# Redesigning a minibinder for a phosphotransferase EIIB domain

The target was the phosphotransferase system EIIB component type 2/3 domain-containing protein from Vagococcus acidifermentans: MIESRMPVSTEKIKQIVVVCYSGMATSAMGASILSRLCKEAGVDLPIHYQSVWQVDDDEGLLVVTQPELMQLAHERLPKAQTYVVANGLDYAGYAALAAMLSCPQTES

The starting binder was an 88-residue miniprotein: DIIRNFFKGGKARAILYMYRNGKYVDSSDAFIVKSAEIMRNIIEPAKDFIRDHSDSKNPSVDLVRKGDVLTVTVSDDKYAFVFVLTRQ

Modelled complex:
């Protein structure tokens, strides 16, 4: 199933931003969850949280978003890669991302 | 394990509320979490946030039980994360 055209190309990623629409509660928590998981996995990337409206688009950016924000993130941040979690506190989704970032990718 | 025992090893329905300087910032949608994972997946990351964005090294963790609801507050002088956890 996962021969998805949306794999994260990890070698190009220079920073990660967990986004929310306007508040910060779930993006703040999501960024902290991901930071802990990345530290445990040996991944050394800057991780921030911000409103999707205030993020600057960049080719080295990975945007961690929720399903309801996915279209908006694609429209506002077309250079960035996107990764979707089920909600802002989707620990399993963050864990899968940290694992992906810690391992050589099939496309490397 | 007070939290796991409160839920009898089951799941909790959780809502997160965030406060900064005593003022409400935002809240989450409801989500489901396994009681065995609340400490690692919720409470510890909330502590990490406070340590990273405040001068506090030891955020407080307060537990309040009322009926089927366990309210967990992770806080310091500047931030509070309030998790309202209901038995499923």
């Amino acid at each position: 199933m996962i021969e998805s055209r949306m794999p994260v190309s990890t070698e190009k990623i220079k920073q990660i931003v967990v986004v929310c629409y306007s508040g910060m509660a779930t993006s703040a928590m999501g960024a902290s969850i991901l930071s802990r998981l990345c530290k445990e996995a040996g991944v050394d990337l800057p991780i921030h949280y911000q409103s999707v409206w205030q993020v600057d688009d960049d080719e080295g950016l990975l945007v961690v978003t929720q399903p309801e924000l996915m279209q908006l993130a694609h429209e506002r941040l077309p250079k960035a890669q996107t990764y979707v979690v089920a909600n802002g506190l989707d620990y399993a989704g963050y864990a899968a991302l940290a694992a992906m970032l810690s391992c050589p990718q099939t496309e490397s | 394990d007070i939290i796991r025992n409160f839920f009898k090893g089951g799941k909790a329905r959780a809502i997160l509320y965030m406060y900064r300087n005593g003022k409400y910032v935002d809240s989450s949608d409801a989500f489901i979490v396994k009681s065995a994972e609340i400490m690692r997946n919720i409470i510890e990351p909330a502590k990490d946030f406070i340590r990273d964005h405040s001068d506090s090294k030891n955020p407080s963790v307060d537990l309040v039980r009322k009926g089927d609801v366990l309210t967990v507050t992770v806080s310091d002088d500047k931030y509070a994360f309030v998790f309202v956890l209901t038995r499923q």

The site on the target combined a helical stretch carrying Ala28, Met29, Ser32, Ile33 and Arg36 with nearby Met24, Ala25, Tyr49, Leu89 and Tyr91. The binder covered it with its second helix and several strands.

All structures and effects on binding here were computed, and none was tested experimentally. Each design was built on, and compared with, the best one so far, called the reference.

## 1. Phe49Trp

The binder's Phe49 rested against the target's Ala28 and Tyr49. Carrying Phe49Trp, the modeled complex appeared about as stable as the reference, which remained the starting binder. Tryptophan kept Ala28, reached Met29 and hydrogen-bonded to the target's Tyr49, but the binder's Leu16 lost Leu89. The gains and losses may have canceled.

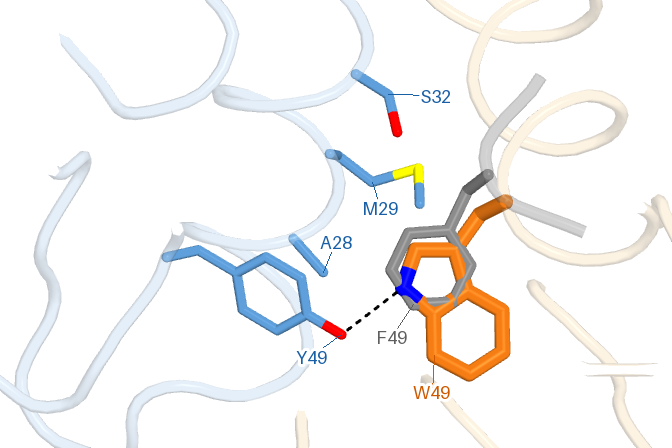
Phe49Trp near the target's Ala28, Met29, Ser32 and Tyr49, with the old side chain gray, the new one orange and target residues blue. Here and below, any dashes link polar atoms that lie close in one sampled model; the description keeps to bonds found in a majority of the models.

## 2. Pro45Ala

Pro45, in the binder's second helix, lay against the target's Ser32 and Ile33. Introducing Pro45Ala greatly improved predicted binding, and this design became the reference. Alanine kept both contacts and added a backbone hydrogen bond to Ser32, while the binder's Ile38 reached Tyr91. Proline distorts helices, so removing it probably let this one settle onto the target.

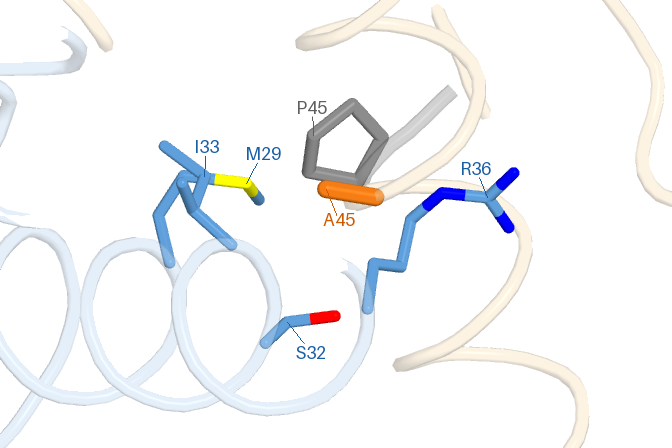
Pro45Ala beside the target's Met29, Ser32, Ile33 and Arg36.

## 3. Ile38Glu and Glu44Asp

On the same helix, Ile38 touched the target's Tyr91 and Glu44 leaned on its Arg36. Honestly, the double mutant looked like a step backward in the predictions. Glu38 still met Tyr91 and Asp44 formed a salt bridge with Arg36, but the binder's Phe83 lost Met29. Putting a charge against the aromatic ring may have outweighed the new bridge, though the two replacements were not separated.

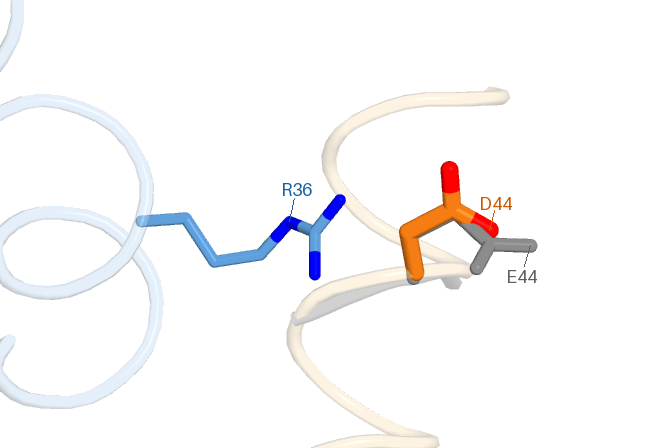
Glu44Asp beside the target's Arg36.

## 4. Ile38Gln

This design changed only the binder's Ile38, the neighbor of the target's Tyr91. With Ile38Gln, binding was expected to decrease relative to the reference. Glutamine maintained that contact, while the binder's Asp26 lost Ala25. Together with design 3, this suggested that Tyr91 prefers a hydrophobic partner here to a polar one.

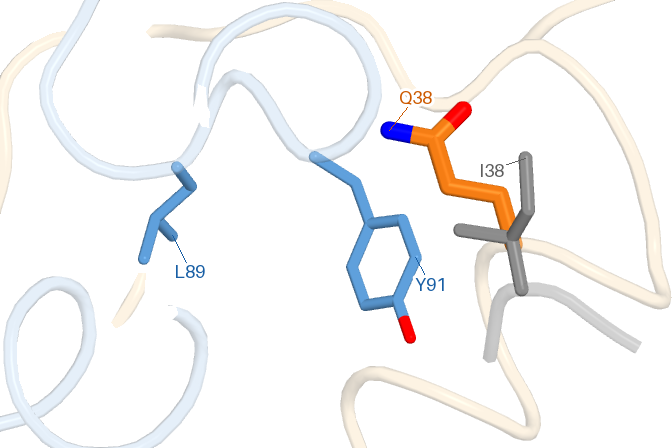
Ile38Gln near the target's Leu89 and Tyr91.

## 5. Asp48Ser and His53Trp

In the binder's second helix, Asp48 formed a salt bridge with the target's Arg36, and His53 grazed its Tyr49. For this variant, predicted affinity declined sharply. Ser48 offered Arg36 a hydrogen bond instead, Trp53 lay against Tyr49, and the binder's Phe83 lost Met29. Giving up the charge pair was a plausible cost, but the bulky tryptophan could also have contributed.

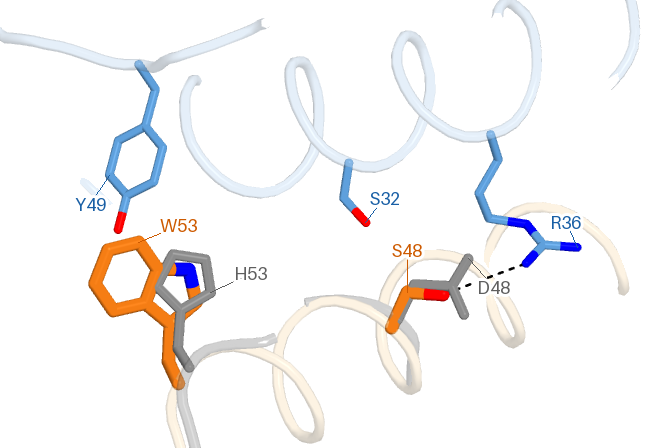
Asp48Ser and His53Trp with the target's Ser32, Arg36 and Tyr49.

## 6. Ala46Leu

The binder's helical Ala46 sat against the target's Met29. When it came to Ala46Leu, modeled binding got much worse. Leucine only brushed Met29 and Ser32. Some contacts appeared elsewhere, but the binder lost those from Ile38 to Tyr91 and Phe81 to Met29, along with Ala45's hydrogen bond. The larger side chain probably wedged the helix out of place.

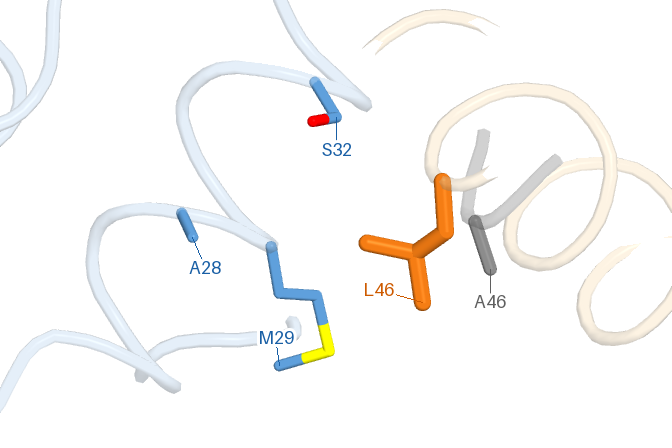
Ala46Leu near the target's Ala28, Met29 and Ser32.

## 7. Arg20Ala

Arg20, on the binder's first strand, just skimmed the target's Met24. With Arg20Ala, the predicted complex seemed about as stable as the reference, which was retained. Alanine made no lasting contact with the target, suggesting that the arginine had contributed little.

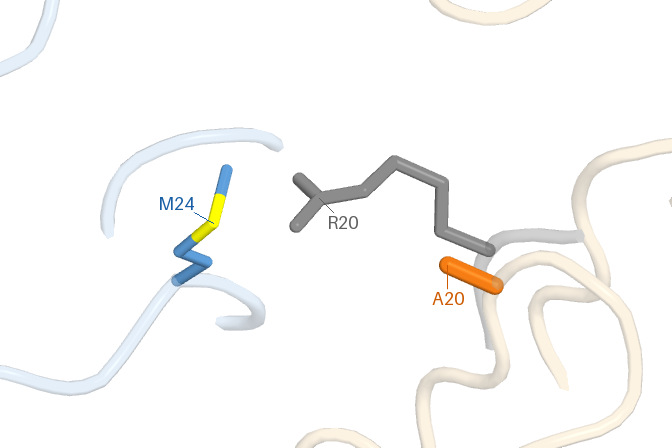
Arg20Ala near the target's Met24.

## 8. Glu44Asp and Ala45Pro

The binder's Glu44 touched the target's Arg36, while Ala45 met Ser32 and Ile33. Introduced together, Glu44Asp and Ala45Pro severely impaired predicted binding. Asp44 stayed against Arg36, but proline kept only Ile33, losing the hydrogen bond to Ser32, and the binder's Ile38 left Tyr91. This largely mirrored design 2, making proline the likelier cause.

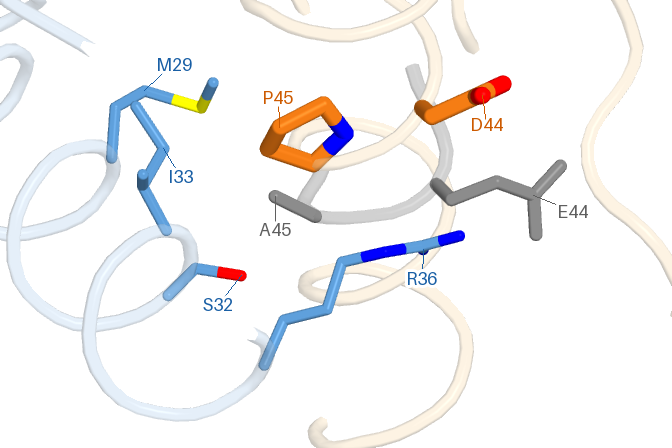
Ala45Pro and Glu44Asp with the target's Met29, Ser32, Ile33 and Arg36.

## 9. Asn41Arg and Phe49Val

The binder's Asn41 touched and hydrogen-bonded to the target's Tyr91, and its Phe49 lay against the target's Ala28 and Tyr49. In the models, this mutant looked like a major improvement, and it became the reference.

Arg41 stayed against Tyr91 and formed a salt bridge with the target's Glu40. Val49 nestled against Ala28 and Met29. The binder's His53 now hydrogen-bonded to the target's Tyr49 and its Met18 reached Thr26, although Leu16 and Glu44 lost contacts. Both the new charge pair and a closer fit around valine could have helped.

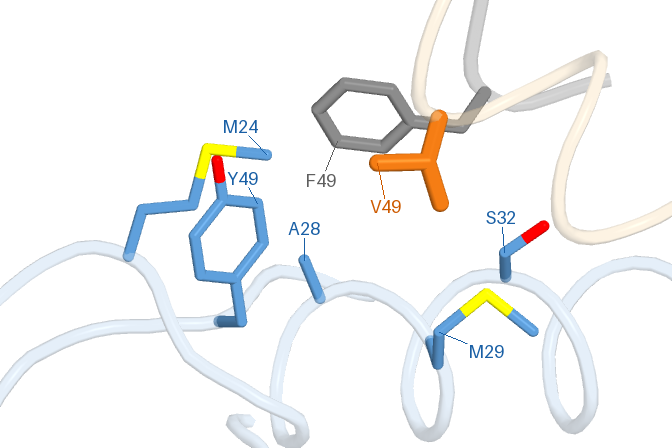
Phe49Val among the target's Met24, Ala28, Met29, Ser32 and Tyr49.

## 10. Asp26Asn and Val49Ala

Asp26, on the binder's second strand, touched the target's Ala25, while Val49 covered Ala28 and Met29. With both replaced, binding was expected to fall below the reference. Asn26 only grazed Met24 and Ala25, and Ala49 traded valine's packing for a backbone hydrogen bond to Ser32. Alanine may have been too small, though either replacement could have been responsible.

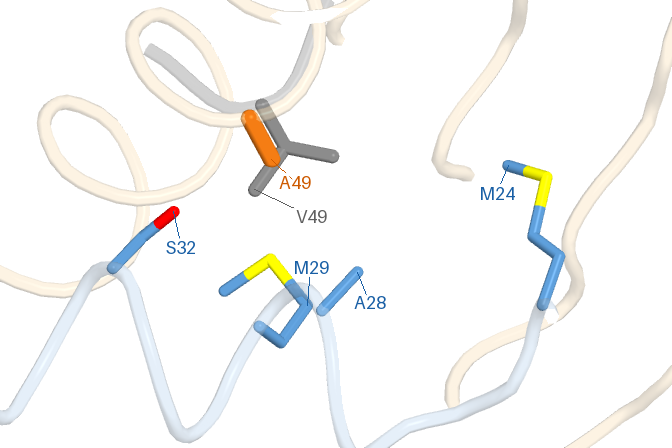
Val49Ala near the target's Met24, Ala28, Met29 and Ser32.

## 11. Asp26Phe and Ala46Phe

The binder's Asp26 and Ala46 contacted the target's Ala25 and Met29, respectively. For this variant, computed affinity declined. The binder shifted, bringing Phe26 to the target's Asn87 and Leu89, and Phe46 to Ile33 and Leu89. The binder's Met18 moved from Ala25 and Thr26 to Met29 and Leu89. The original pose probably lacked room for one or both rings.

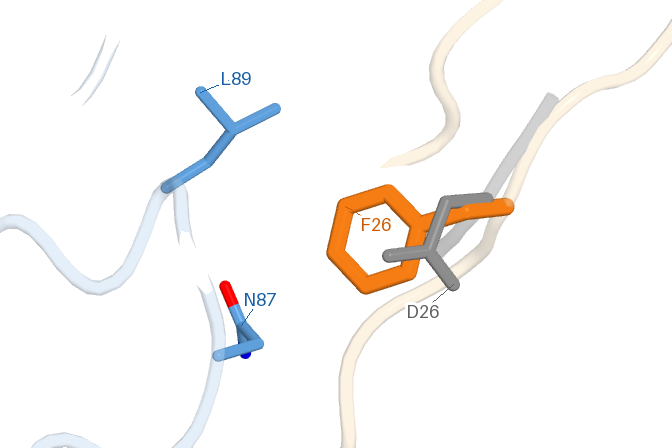
Asp26Phe near the target's Asn87 and Leu89, with the old binder laid onto the new pose.

## 12. Met18Phe and Ile42Ala

Met18, on the binder's first strand, rested on the target's Ala25 and Thr26, while helical Ile42 lightly touched Met29, Ile33 and Tyr91. With this pair of replacements, predicted binding got far worse. The model could not place the binder reliably, so there were no trustworthy contacts to explain the result or single out either change.

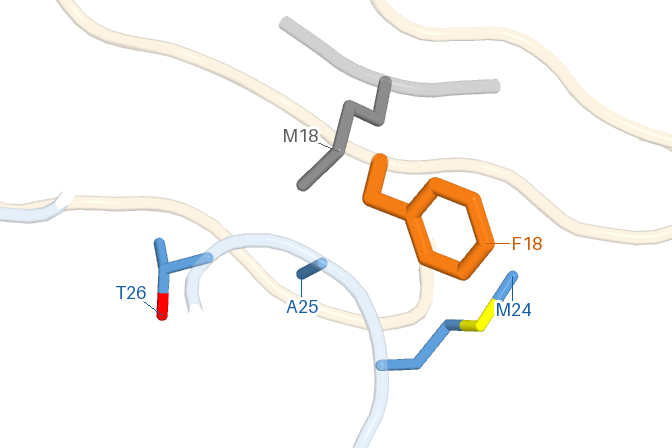
Met18Phe with the target's Met24, Ala25 and Thr26.

## 13. Val49Phe

The binder's Val49 sat against the target's Ala28 and Met29. Carrying Val49Phe, the modeled complex appeared less stable than the reference. The ring returned to the target's Ala28 and Tyr49. The binder's Leu16 and Asp26 gained contacts, but Ala45 and His53 lost their hydrogen bonds and Met18 left Thr26. Because Arg41 remained, this showed that valine itself helped the prediction, probably by letting its neighbors fit better.

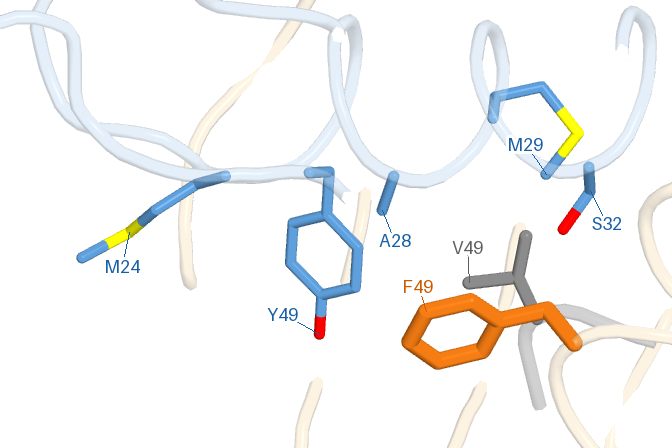
Val49Phe among the target's Met24, Ala28, Met29, Ser32 and Tyr49.

## 14. Glu44Asn

By now, the binder's Glu44 made only glancing contact with the target's Arg36. Introducing Glu44Asn had essentially no effect on predicted binding, and the reference stood. Asparagine was just as marginal a partner. The charge was probably dispensable because the binder's Asp48 already paired with Arg36.

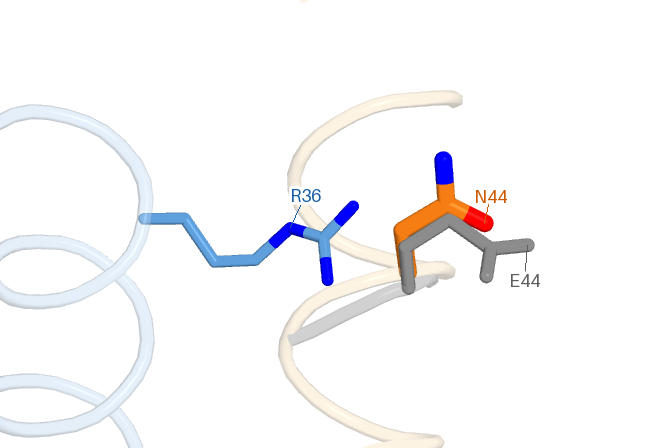
Glu44Asn beside the target's Arg36.

## 15. Phe31Ile and Ala45Gly

Phe31, on the binder's third strand, touched the target's Leu89, while Ala45 met Ser32 and Ile33. This mutant looked like a big step backward in the models. Ile31 reached Asn87, Leu89 and Asp90, but Gly45 only skimmed Ser32 and Arg36, without the backbone hydrogen bond. Glycine removes a methyl group and loosens helices, a plausible explanation, although losing the phenylalanine may also have mattered.

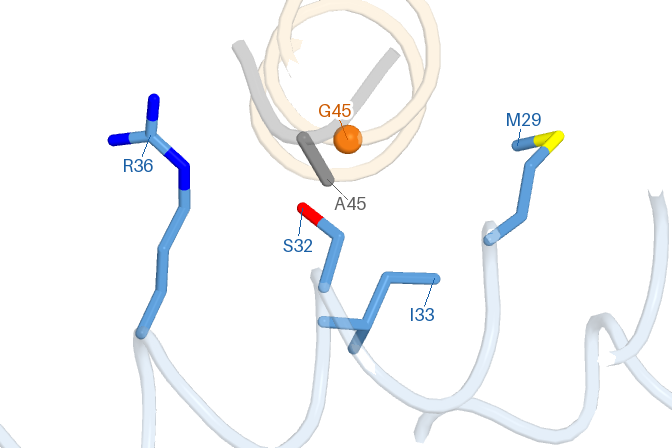
Ala45Gly near the target's Met29, Ser32, Ile33 and Arg36.

## 16. Asp26Phe and Ser28His

The binder's Asp26 touched the target's Ala25, and its loop residue Ser28 brushed Thr26 and Leu89. With these replacements, binding was expected to weaken. Phe26 lay against Ala25 and Thr26, and His28 against Thr26, Asn87 and Leu89. However, the binder's Met18 lost Thr26 and Ala45 lost its hydrogen bond. Extra bulk at this edge may have disturbed the fit elsewhere.

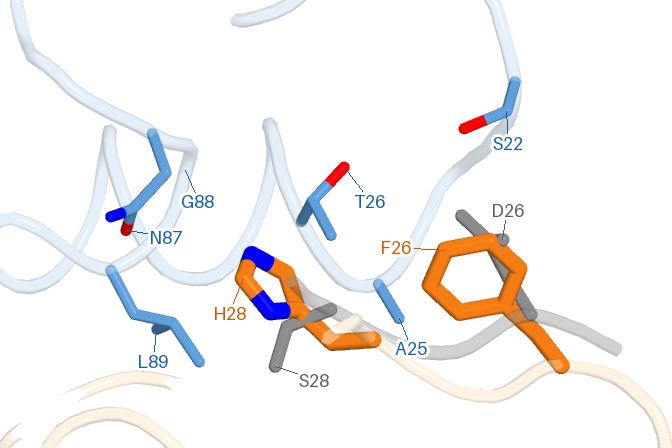
Ser28His and Asp26Phe with the target's Ser22, Ala25, Thr26, Asn87, Gly88 and Leu89.

## 17. Ser27Arg

Ser27, on the binder's second strand, just reached the target's Thr26. For Ser27Arg, predicted affinity held roughly steady, and the replacement was not kept. Arginine found no consistent partner and presumably faced solvent. The binder's Met18 lost Thr26 at little apparent cost.

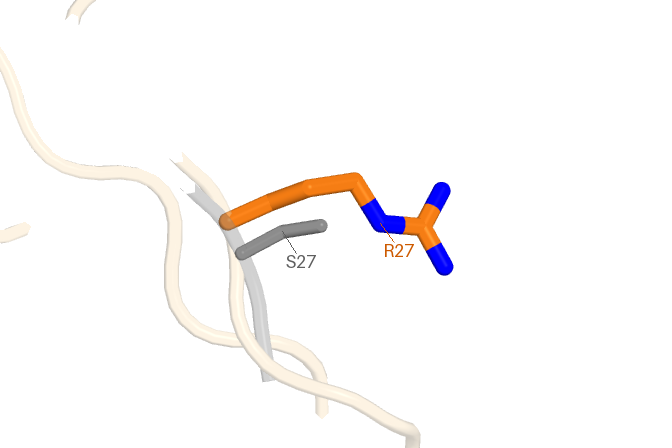
Ser27Arg, with no target residue close enough to be drawn.

## 18. Phe83Tyr

Phe83, on the binder's sixth strand, lightly touched the target's Met29. When it came to Phe83Tyr, modeled binding got much worse. Tyrosine touched Met29 just as lightly, the binder's Asp48 gained contacts with Ser32 and Arg36, and its Met18 lost Thr26. These changes did not explain so large a drop, though the added hydroxyl may have been ill suited to nonpolar surroundings.

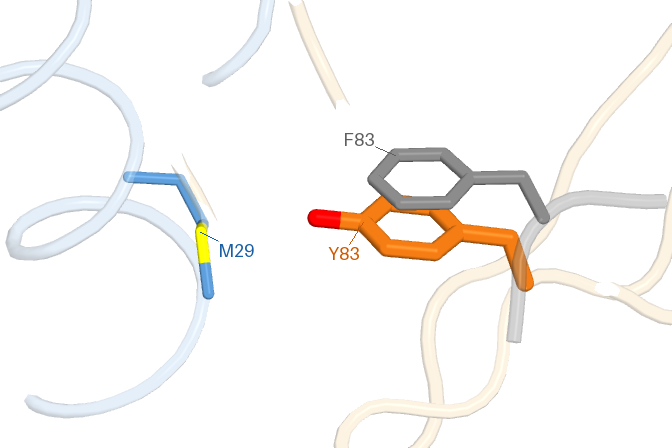
Phe83Tyr beside the target's Met29.

## The final binder

Design 9 was the best overall, carrying Asn41Arg, Pro45Ala and Phe49Val: DIIRNFFKGGKARAILYMYRNGKYVDSSDAFIVKSAEIMRRIIEAAKDVIRDHSDSKNPSVDLVRKGDVLTVTVSDDKYAFVFVLTRQ

It was predicted to bind far better than the starting binder, with a confidently modeled interface.

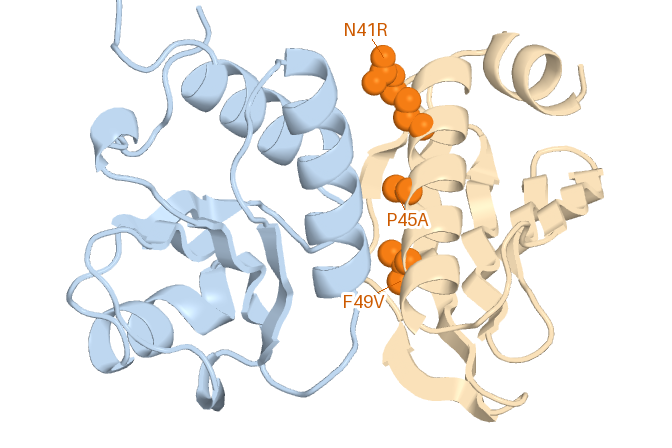
The final complex, with the target pale blue, the binder pale orange and side chains that differ from the start shown as orange spheres.

## What this target wants

The predictions favored compact nonpolar side chains along the center of the binder's second helix: Ala45 against the target's Ser32 and Ile33, Ala46 against Met29, and Val49 against Ala28 and Met29. Hydrophobic Ile38 suited the target's Tyr91, while the binder's Met18, Phe31 and Phe81 covered Ala25, Leu89 and Met29, respectively.

Around that center, the favored design paired the binder's Arg41 with Glu40, Asp48 with Arg36, and His53 with the target's Tyr49, though none of these was tested alone. Binder positions 20, 27 and 44 each tolerated a replacement with little predicted effect.

The models argued against proline at binder position 45, extra bulk at 46, phenylalanine in place of Val49, polar residues at 38 and tyrosine at 83. Glycine at 45, alanine at 49 and phenylalanine at 26 were also disfavored, but only in combination with other replacements. Overall, the predictions favored a closely seated helix over larger side chains that reached more of the target.